Q: What is the target, and where does the binder sit?

A: It is tRNA-specific adenosine deaminase, an RNA-editing enzyme, from an Alphaproteobacteria bacterium. The site runs along its helical N-terminal region and takes in a nearby loop, strand and helix. The binder is a 78-residue minibinder with two helices.

Q: The target sequence is: MFVKVKKYWSKRVEYNMNEYFMKLALDLAKKSFKQNEIPVGCVLVNDKNEIISCASNSMVKNHDPTSHAEIVAIRKACKKLKTTKLLNFSIYTTLEPCLMCESLIISVGIKKIYFGAFSDNVKIHKRKIKNYFSSNNNYEFFGGFKEKECSDLIINALEKKR

The starting binder is: DEIDELEEDLEELKDDHEQVQKPAMAMEKQARKELAKTTDDPELVEDAKKYGKEFMKEMAEMFIDFMKELKKEIKKLQ

Folding the sequences together gives this model.
Amino acid sequence: MFVKVKKYWSKRVEYNMNEYFMKLALDLAKKSFKQNEIPVGCVLVNDKNEIISCASNSMVKNHDPTSHAEIVAIRKACKKLKTTKLLNFSIYTTLEPCLMCESLIISVGIKKIYFGAFSDNVKIHKRKIKNYFSSNNNYEFFGGFKEKECSDLIINALEKKR
Amino acid sequence: DEIDELEEDLEELKDDHEQVQKPAMAMEKQARKELAKTTDDPELVEDAKKYGKEFMKEMAEMFIDFMKELKKEIKKLQ
Repeated sequence: MFVKVKKYWSKRVEYNMNEYFMKLALDLAKKSFKQNEIPVGCVLVNDKNEIISCASNSMVKNHDPTSHAEIVAIRKACKKLKTTKLLNFSIYTTLEPCLMCESLIISVGIKKIYFGAFSDNVKIHKRKIKNYFSSNNNYEFFGGFKEKECSDLIINALEKKR
Repeated sequence: DEIDELEEDLEELKDDHEQVQKPAMAMEKQARKELAKTTDDPELVEDAKKYGKEFMKEMAEMFIDFMKELKKEIKKLQ
């Protein structure tokens, strides 16, 4: 029964908007795959559904192990807005954030995290420490957007780097 | 009156759908603009346009289906 029709419609709109931003993040990941990077793309969106920054993995190009797509996108947004806080932002990334990226996301105050591939399913992180953020239940992690496409891209990239 | 409430929600939802389409076109235009600053790859900018058209089409089809289901439920209450 449709008791809250407007709520159901809003949720469907929100889901499809999230799919739109994740498709863009996936395209960025595909570009970084062609550049011999671990193929991760990231889009950072404000509360008006405006893209403020986007990035792809740049670890190899920059010779910098911290140049993950999420880190680069957050640094760009902070420089652009001249701030260290990104309140009411959403982040879209094609791979479940690692501990380093998760820590930065929390530090700048981003509370809505959308991701594609689960790191367990593509075996890219050795360990997950979820308990760090279980004490901060204001944070929302939503995985599985374009999951197959995001996962296949990473799996293919790992197979090529053998 | 449950039927009157659903019919009010139906009219508000029609307005909300039109309001979604206008911001969705603005969203797509802004996304193309921002991607053009970030990349020199015209395929990415064109993909943002393509995905925006797909988004608006999917929303329109989903809205039509959703309205049909809502009207069907209203008839069941009559």

How are the mutants judged?

A: Each is compared with the parent, the best design so far. All structures and outcomes are computed, with no experiment behind them.

Q: What does Leu35 to Ala do to affinity for the target?

A: It sharply reduces predicted affinity, and no reliable bound structure emerges. Leu35, on the binder's first helix, only grazes target Leu24 and Cys54, but its bulk may support the surrounding interface. The parent stays.

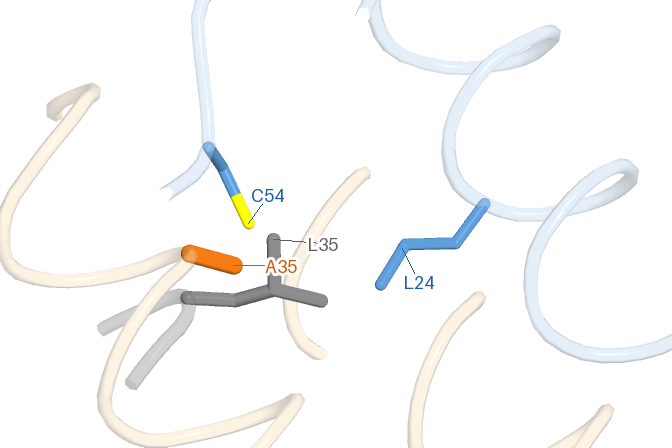
Leu35 to Ala beside target Leu24 and Cys54, with the old side chain gray, the new one orange and target residues blue. These views use one predicted model apiece and draw its polar contacts as dashes; the text goes by what most predictions agree on, which may be fewer bonds.

Q: Are Glu28 to Lys, Gln30 to Asp and Glu34 to Lys together enhancing, neutral or detrimental?

A: Detrimental in the prediction, with the binder's placement left uncertain. In the parent, Glu28 skims target Tyr20, Gln30 hydrogen-bonds to the backbone of target Ile51, and Glu34 forms a salt bridge with target Lys80. Asp30 may be repelled by target Glu50, and Lys34 by Lys80, though neither is tested alone.

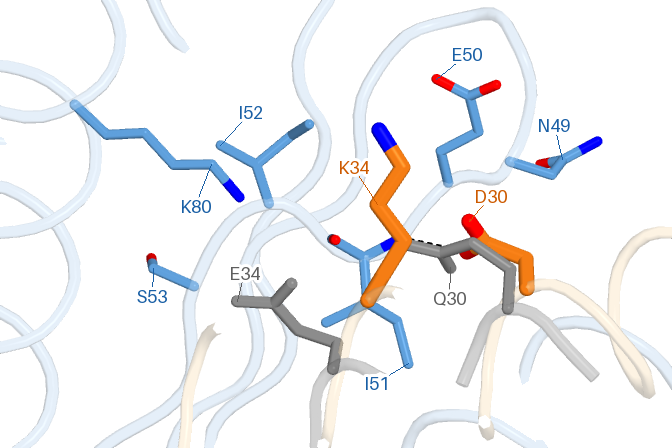
Gln30 to Asp and Glu34 to Lys, with target Glu50, Ile51 and Lys80.

Q: Would Glu73 to Gln be a step backward?

A: No, a predicted step forward, and this mutant becomes the parent. Near the end of the second helix, Glu73 rests against target Phe2, which Gln73 only brushes. Binder Met27 gains contact with target Met17. Removing a charge beside a hydrophobic ring may help, but the contacts give no clear explanation.

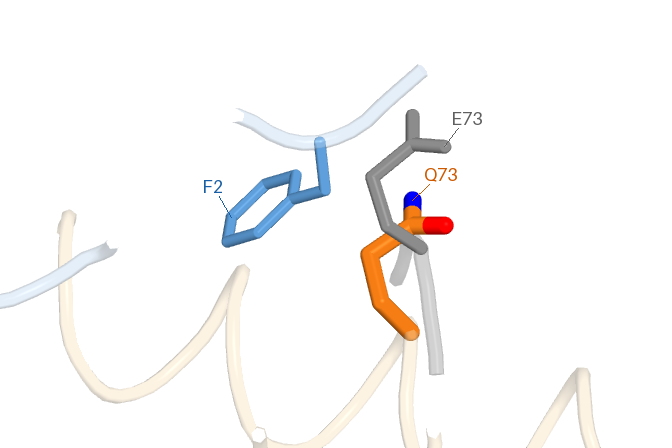
Glu73 to Gln, with target Phe2.

Q: Will the target be bound less tightly after Glu5 to Asp and Phe66 to Leu?

A: No, more tightly according to the model, so both carry forward. Binder position 5 has no lasting contact either way, and Leu66 meets target Val5, Tyr8 and Trp9 just as Phe66 does. An aliphatic side chain evidently suffices there, but the unchanged contacts do not explain the gain.

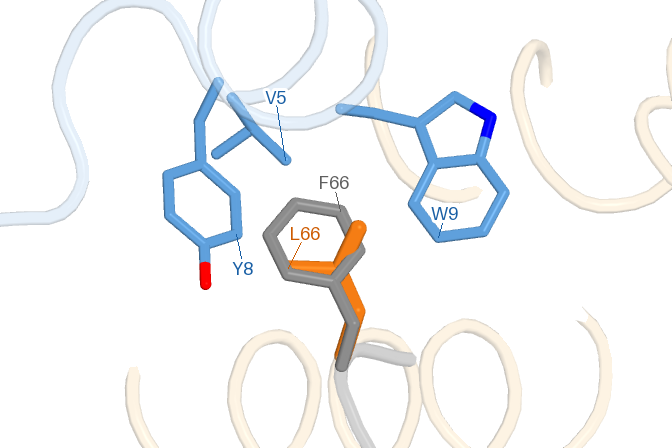
Phe66 to Leu, with target Val5, Tyr8 and Trp9.

Q: How do Asp9 to Asn and Gly52 to Asp alter recognition of the target?

A: Predicted recognition worsens greatly, with no dependable binding arrangement. In the parent, Asp9 lies against target Val5 and Gly52 sits at the edge of target Tyr20. Forcing a charged side chain beside that ring could be costly, although Asn9 may contribute.

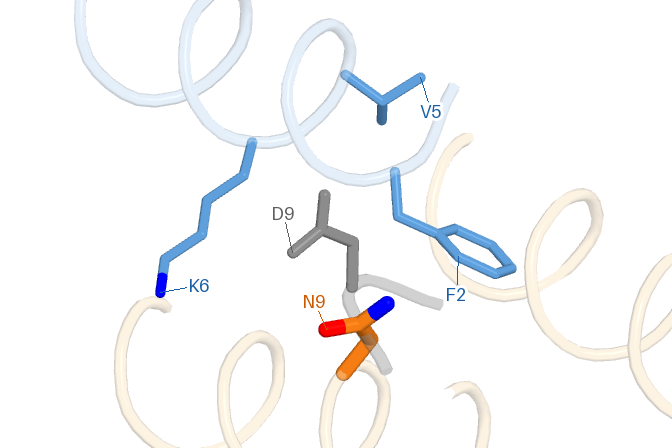
Asp9 to Asn, with target Phe2, Val5 and Lys6.

Q: Is binding enhanced by Leu35 to Lys, Met62 to Leu and Gln73 to Glu?

A: No, computed binding is much diminished. Lys35 trades hydrophobic contact with target Leu24 for a salt bridge to target Asp27. Leu62 adds target Tyr8 and Arg12 to its Trp9 contact, while Glu73 meets target Met1 instead of Phe2. Binder Ala31 and Ala48 both lose hold of target Tyr20. The new salt bridge seems poor compensation, and Glu73 also undoes an earlier gain.

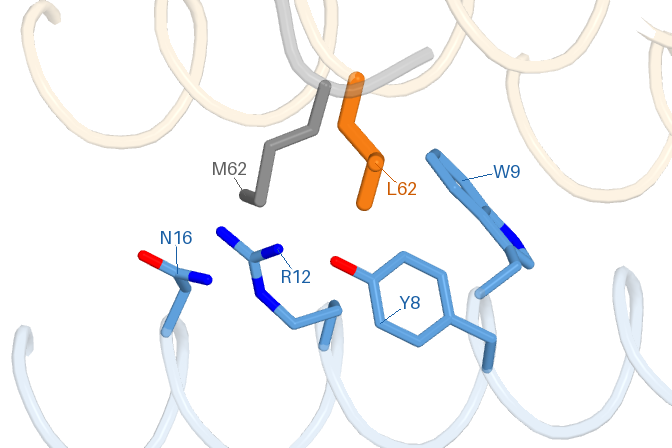
Met62 to Leu, with target Tyr8, Trp9 and Arg12.

Q: What do Gln30 to Leu and Asp47 to Leu do to affinity?

A: They greatly reduce predicted affinity, and the model cannot settle on a complex. Replacing Asp47 removes a negative charge close to target Asp27, which looks helpful. However, a leucine side chain cannot make Gln30's hydrogen bond to the target Ile51 backbone, and that may matter more.

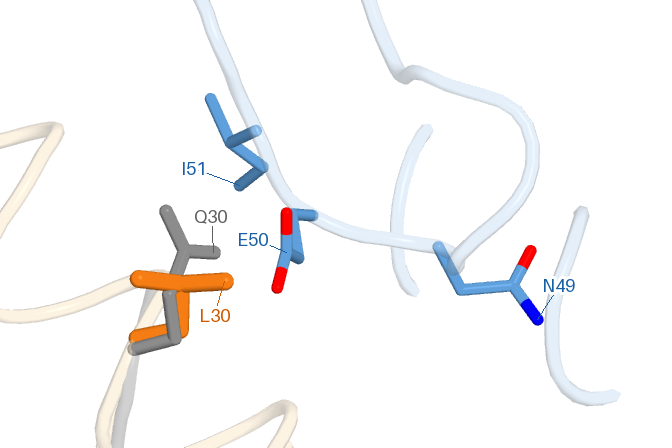
Gln30 to Leu, with target Asn49, Glu50 and Ile51.

Q: How would you classify Asp9 to Gln, Val20 to Asp and Thr39 to Glu together?

A: As strongly enhancing in the prediction, making this the new parent. Gln9 turns a simple contact with target Val5 into a hydrogen bond to its backbone. Where Val20 leans on target Trp9, Asp20 hydrogen-bonds to it, presumably through the indole NH. In the binder's loop, Glu39 gives up Thr39's hydrogen bond to target Lys31.

Binder Asp16 and His17 also engage target Trp9, and Asp16 pairs with target Lys6, though a few contacts fade, including that of binder Leu66 with Trp9. Better polar anchoring of the first helix plausibly explains the gain, but no single substitution can be credited.

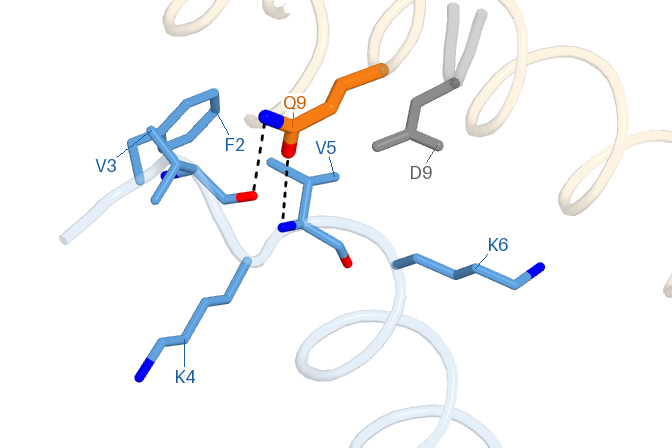
Asp9 to Gln, with target Lys4, Val5 and Lys6.

Q: Would Arg32 to Asp, Thr38 to Phe and Met62 to Leu be a step backward?

A: Yes, predicted binding worsens considerably. Position 32 stays off the target, Phe38 gains only a glancing contact with target Cys54, and Leu62 lacks Met62's contact with target Tyr8. Binder Ala31, Glu34 and Leu44 slip from target Tyr20, Ile51 and Asp27, respectively, suggesting a shift at the binder's loop end.

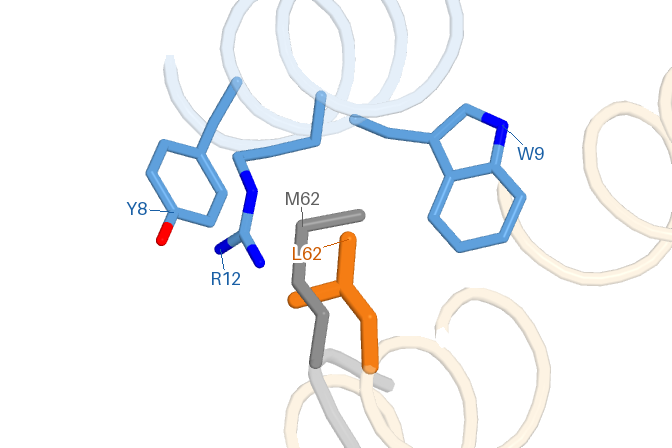
Met62 to Leu, with target Tyr8, Trp9 and Arg12.

Q: Will the target be held less tightly after His17 to Tyr, Leu44 to Ile and Gly52 to Ile?

A: Yes, far less tightly in the model. Tyr17 keeps the contact with target Trp9, while Ile44 leaves target Asp27 and Leu28 for Lys31. Ile52 presses against target Tyr20, which loses its contact with binder Ala31 and its hydrogen bond to the backbone of binder Ala48. The added bulk may displace that ring.

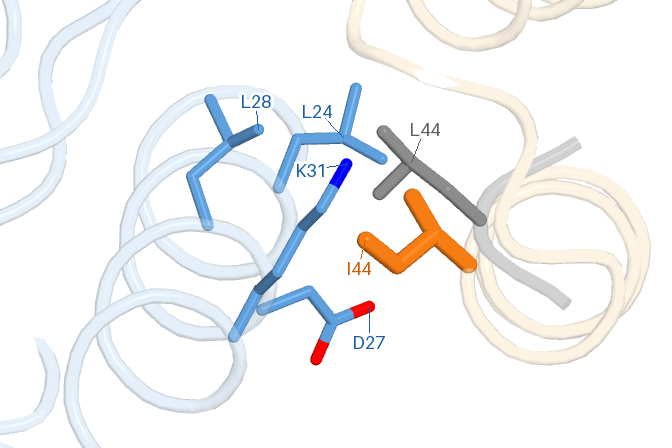
Leu44 to Ile, with target Asp27, Leu28 and Lys31.

Q: How does Met62 to Leu alone alter recognition?

A: Predicted recognition is about the same, and the parent keeps methionine. Leu62 loses target Tyr8 but retains Trp9 and Arg12. The losses in the earlier Leu62 mutants therefore probably owe more to the accompanying substitutions.

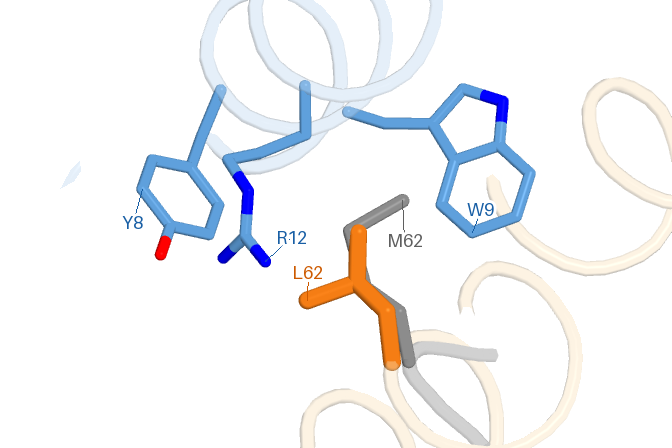
Met62 to Leu, with target Tyr8, Trp9 and Arg12.

Q: Is binding enhanced by Leu44 to Ile and Gly52 to Ile, with His17 retained?

A: No, predicted binding is greatly diminished, so the drop does not require Tyr17. Ile44 keeps target Asp27 but swaps Leu28 for Lys31, and Ile52 again meets target Tyr20. Crowding at 52 would also fit the Asp52 mutant, though the branched Ile44 could be responsible here.

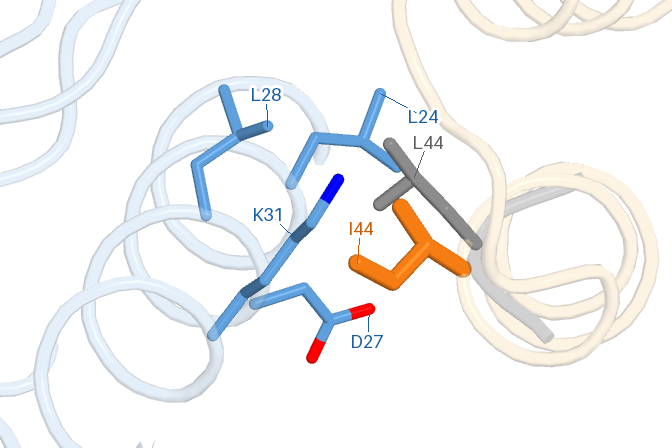
Leu44 to Ile, with target Asp27, Leu28 and Lys31.

Q: What do Asp16 to Met, Glu34 to Gln and Ala48 to Val do to affinity?

A: They reduce predicted affinity. Met16 lies against target Val5, Lys6 and Trp9 but forfeits the Lys6 salt bridge. Gln34 turns the salt bridge with target Lys80 into a hydrogen bond. Val48 meets target Leu24 but loses its backbone hydrogen bond to target Tyr20. Extra hydrophobic contact apparently does not repay these polar losses.

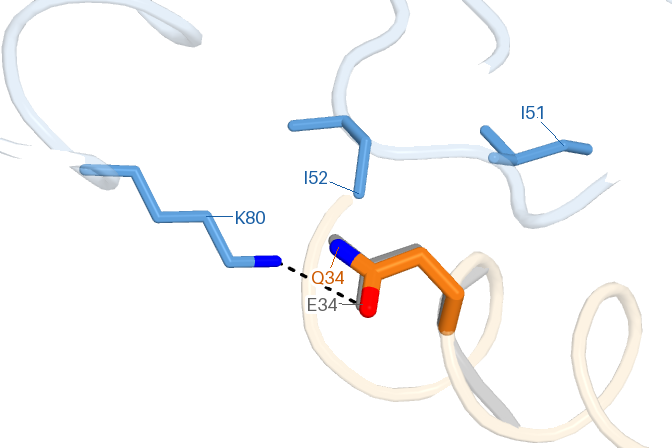
Glu34 to Gln, with target Ile51 and Lys80.

Q: Are Gln30 to Arg, Ala31 to Val and Glu61 to Asp enhancing, neutral or detrimental?

A: Strongly detrimental, as computed. Arg30 forms a salt bridge with target Glu50 and hydrogen-bonds to the target backbone at Lys48 instead of Ile51. Val31 keeps target Tyr20 and Ile51, and position 61 makes no persistent contact. Binder Glu34 loses target Ile51, so the larger side chains may disturb the fit around that loop.

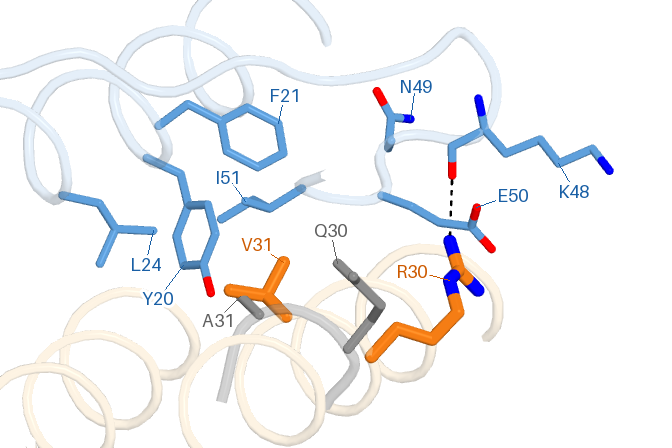
Gln30 to Arg and Ala31 to Val, with target Tyr20, Lys48, Glu50 and Ile51.

Q: Would Leu13 to His, Phe55 to Tyr and Met62 to Phe be a step backward?

A: Yes, a large predicted one, leaving no trustworthy model of the complex. In the parent, Leu13 covers target Val5 and Trp9, Phe55 covers Asn16 and Met17, and Met62 covers Tyr8, Trp9 and Arg12. Added polarity at 13 and 55, or a rigid ring at 62, could each spoil this largely hydrophobic surface.

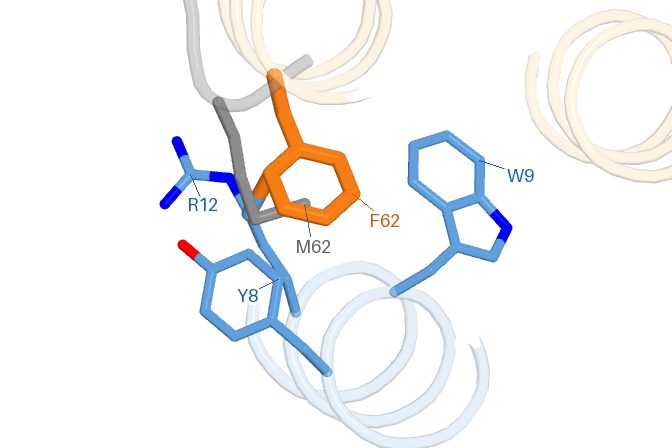
Met62 to Phe, with target Tyr8, Trp9 and Arg12.

Q: Will the target be bound less tightly after Glu58 to Asp?

A: No, about equally tightly in the prediction, so the parent stands. Both acids only skim target Asn16, which may be why side-chain length matters little.

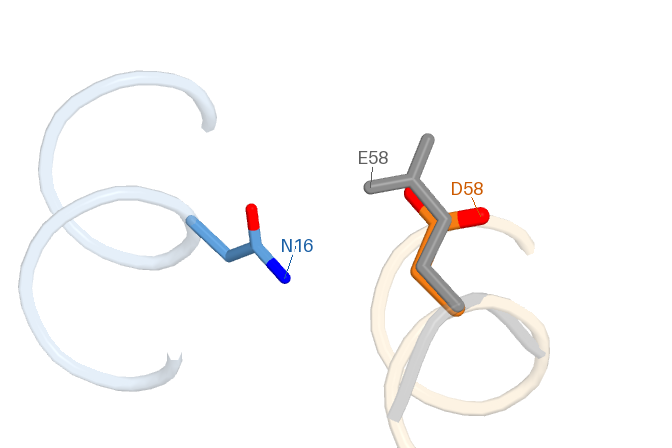
Glu58 to Asp, with target Asn16.

Q: How do Gln30 to Arg, Glu39 to Ala and Phe55 to Leu alter recognition?

A: Modelled recognition worsens markedly. Arg30 again pairs with target Glu50 at the expense of the Ile51 backbone bond. Ala39 loses Glu39's faint contacts, and Leu55 keeps target Asn16 but misses Met17. Every mutant replacing Gln30 fares worse, which suggests its hydrogen bond matters, although other substitutions always come with it.

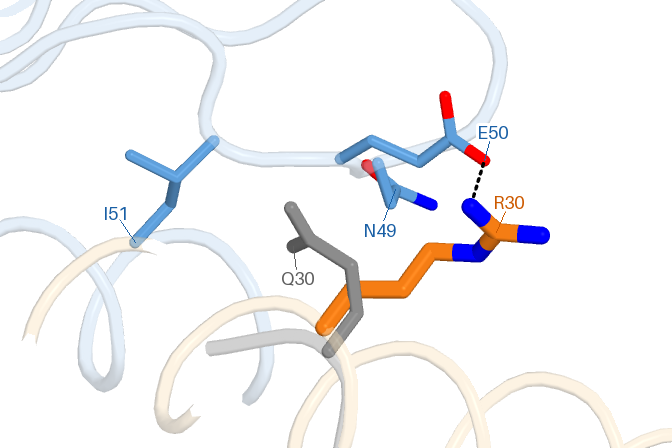
Gln30 to Arg, with target Asn49, Glu50 and Ile51.

Q: Which design is best overall?

A: The parent carrying Glu5 to Asp, Asp9 to Gln, Val20 to Asp, Thr39 to Glu, Phe66 to Leu and Glu73 to Gln. Its predicted interface is confident and far better than the starting one.

Its sequence is: DEIDDLEEQLEELKDDHEQDQKPAMAMEKQARKELAKTEDDPELVEDAKKYGKEFMKEMAEMFIDLMKELKKQIKKLQ

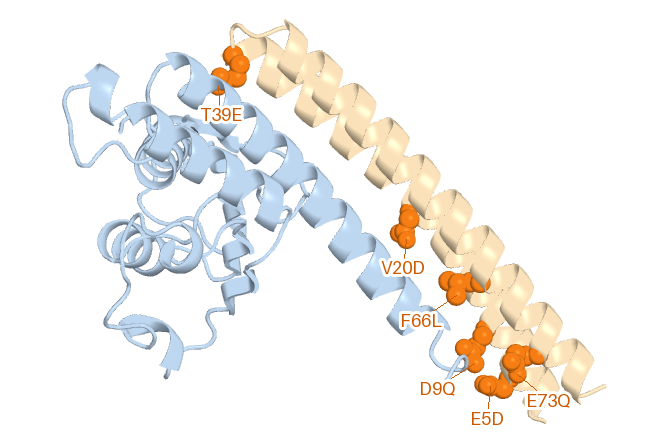
The final complex, with the target pale blue, the binder pale orange and side chains that differ from the start as orange spheres.

Q: What does this target want from a binder?

A: The predictions favor hydrophobic cover for target Val5, Tyr8 and Trp9, supplied by binder Leu13, Met59, Phe63, Leu66, Leu70 and methionine or leucine at 62. They favor polar partners beside it: binder Gln9 for the Val5 backbone, Asp16 for Lys6 and Asp20 for Trp9. Neutral Gln73 is preferred to glutamate near target Phe2.

Around target Met17, Tyr20 and Leu24, the favored design combines large binder side chains at Met27, Leu35, Tyr51 and Phe55 with small residues at Ala31, Ala48 and Gly52. Binder Leu44 meets target Leu28, Gln30 bonds to the target Ile51 backbone, and Glu34 pairs with target Lys80.

The predictions argue against shrinking Leu35. More tentatively, since the evidence comes from combined substitutions, they argue against crowding target Tyr20, removing the acids at binder positions 16 and 34, or giving up the contacts of Gln30 or Leu35 for a new salt bridge.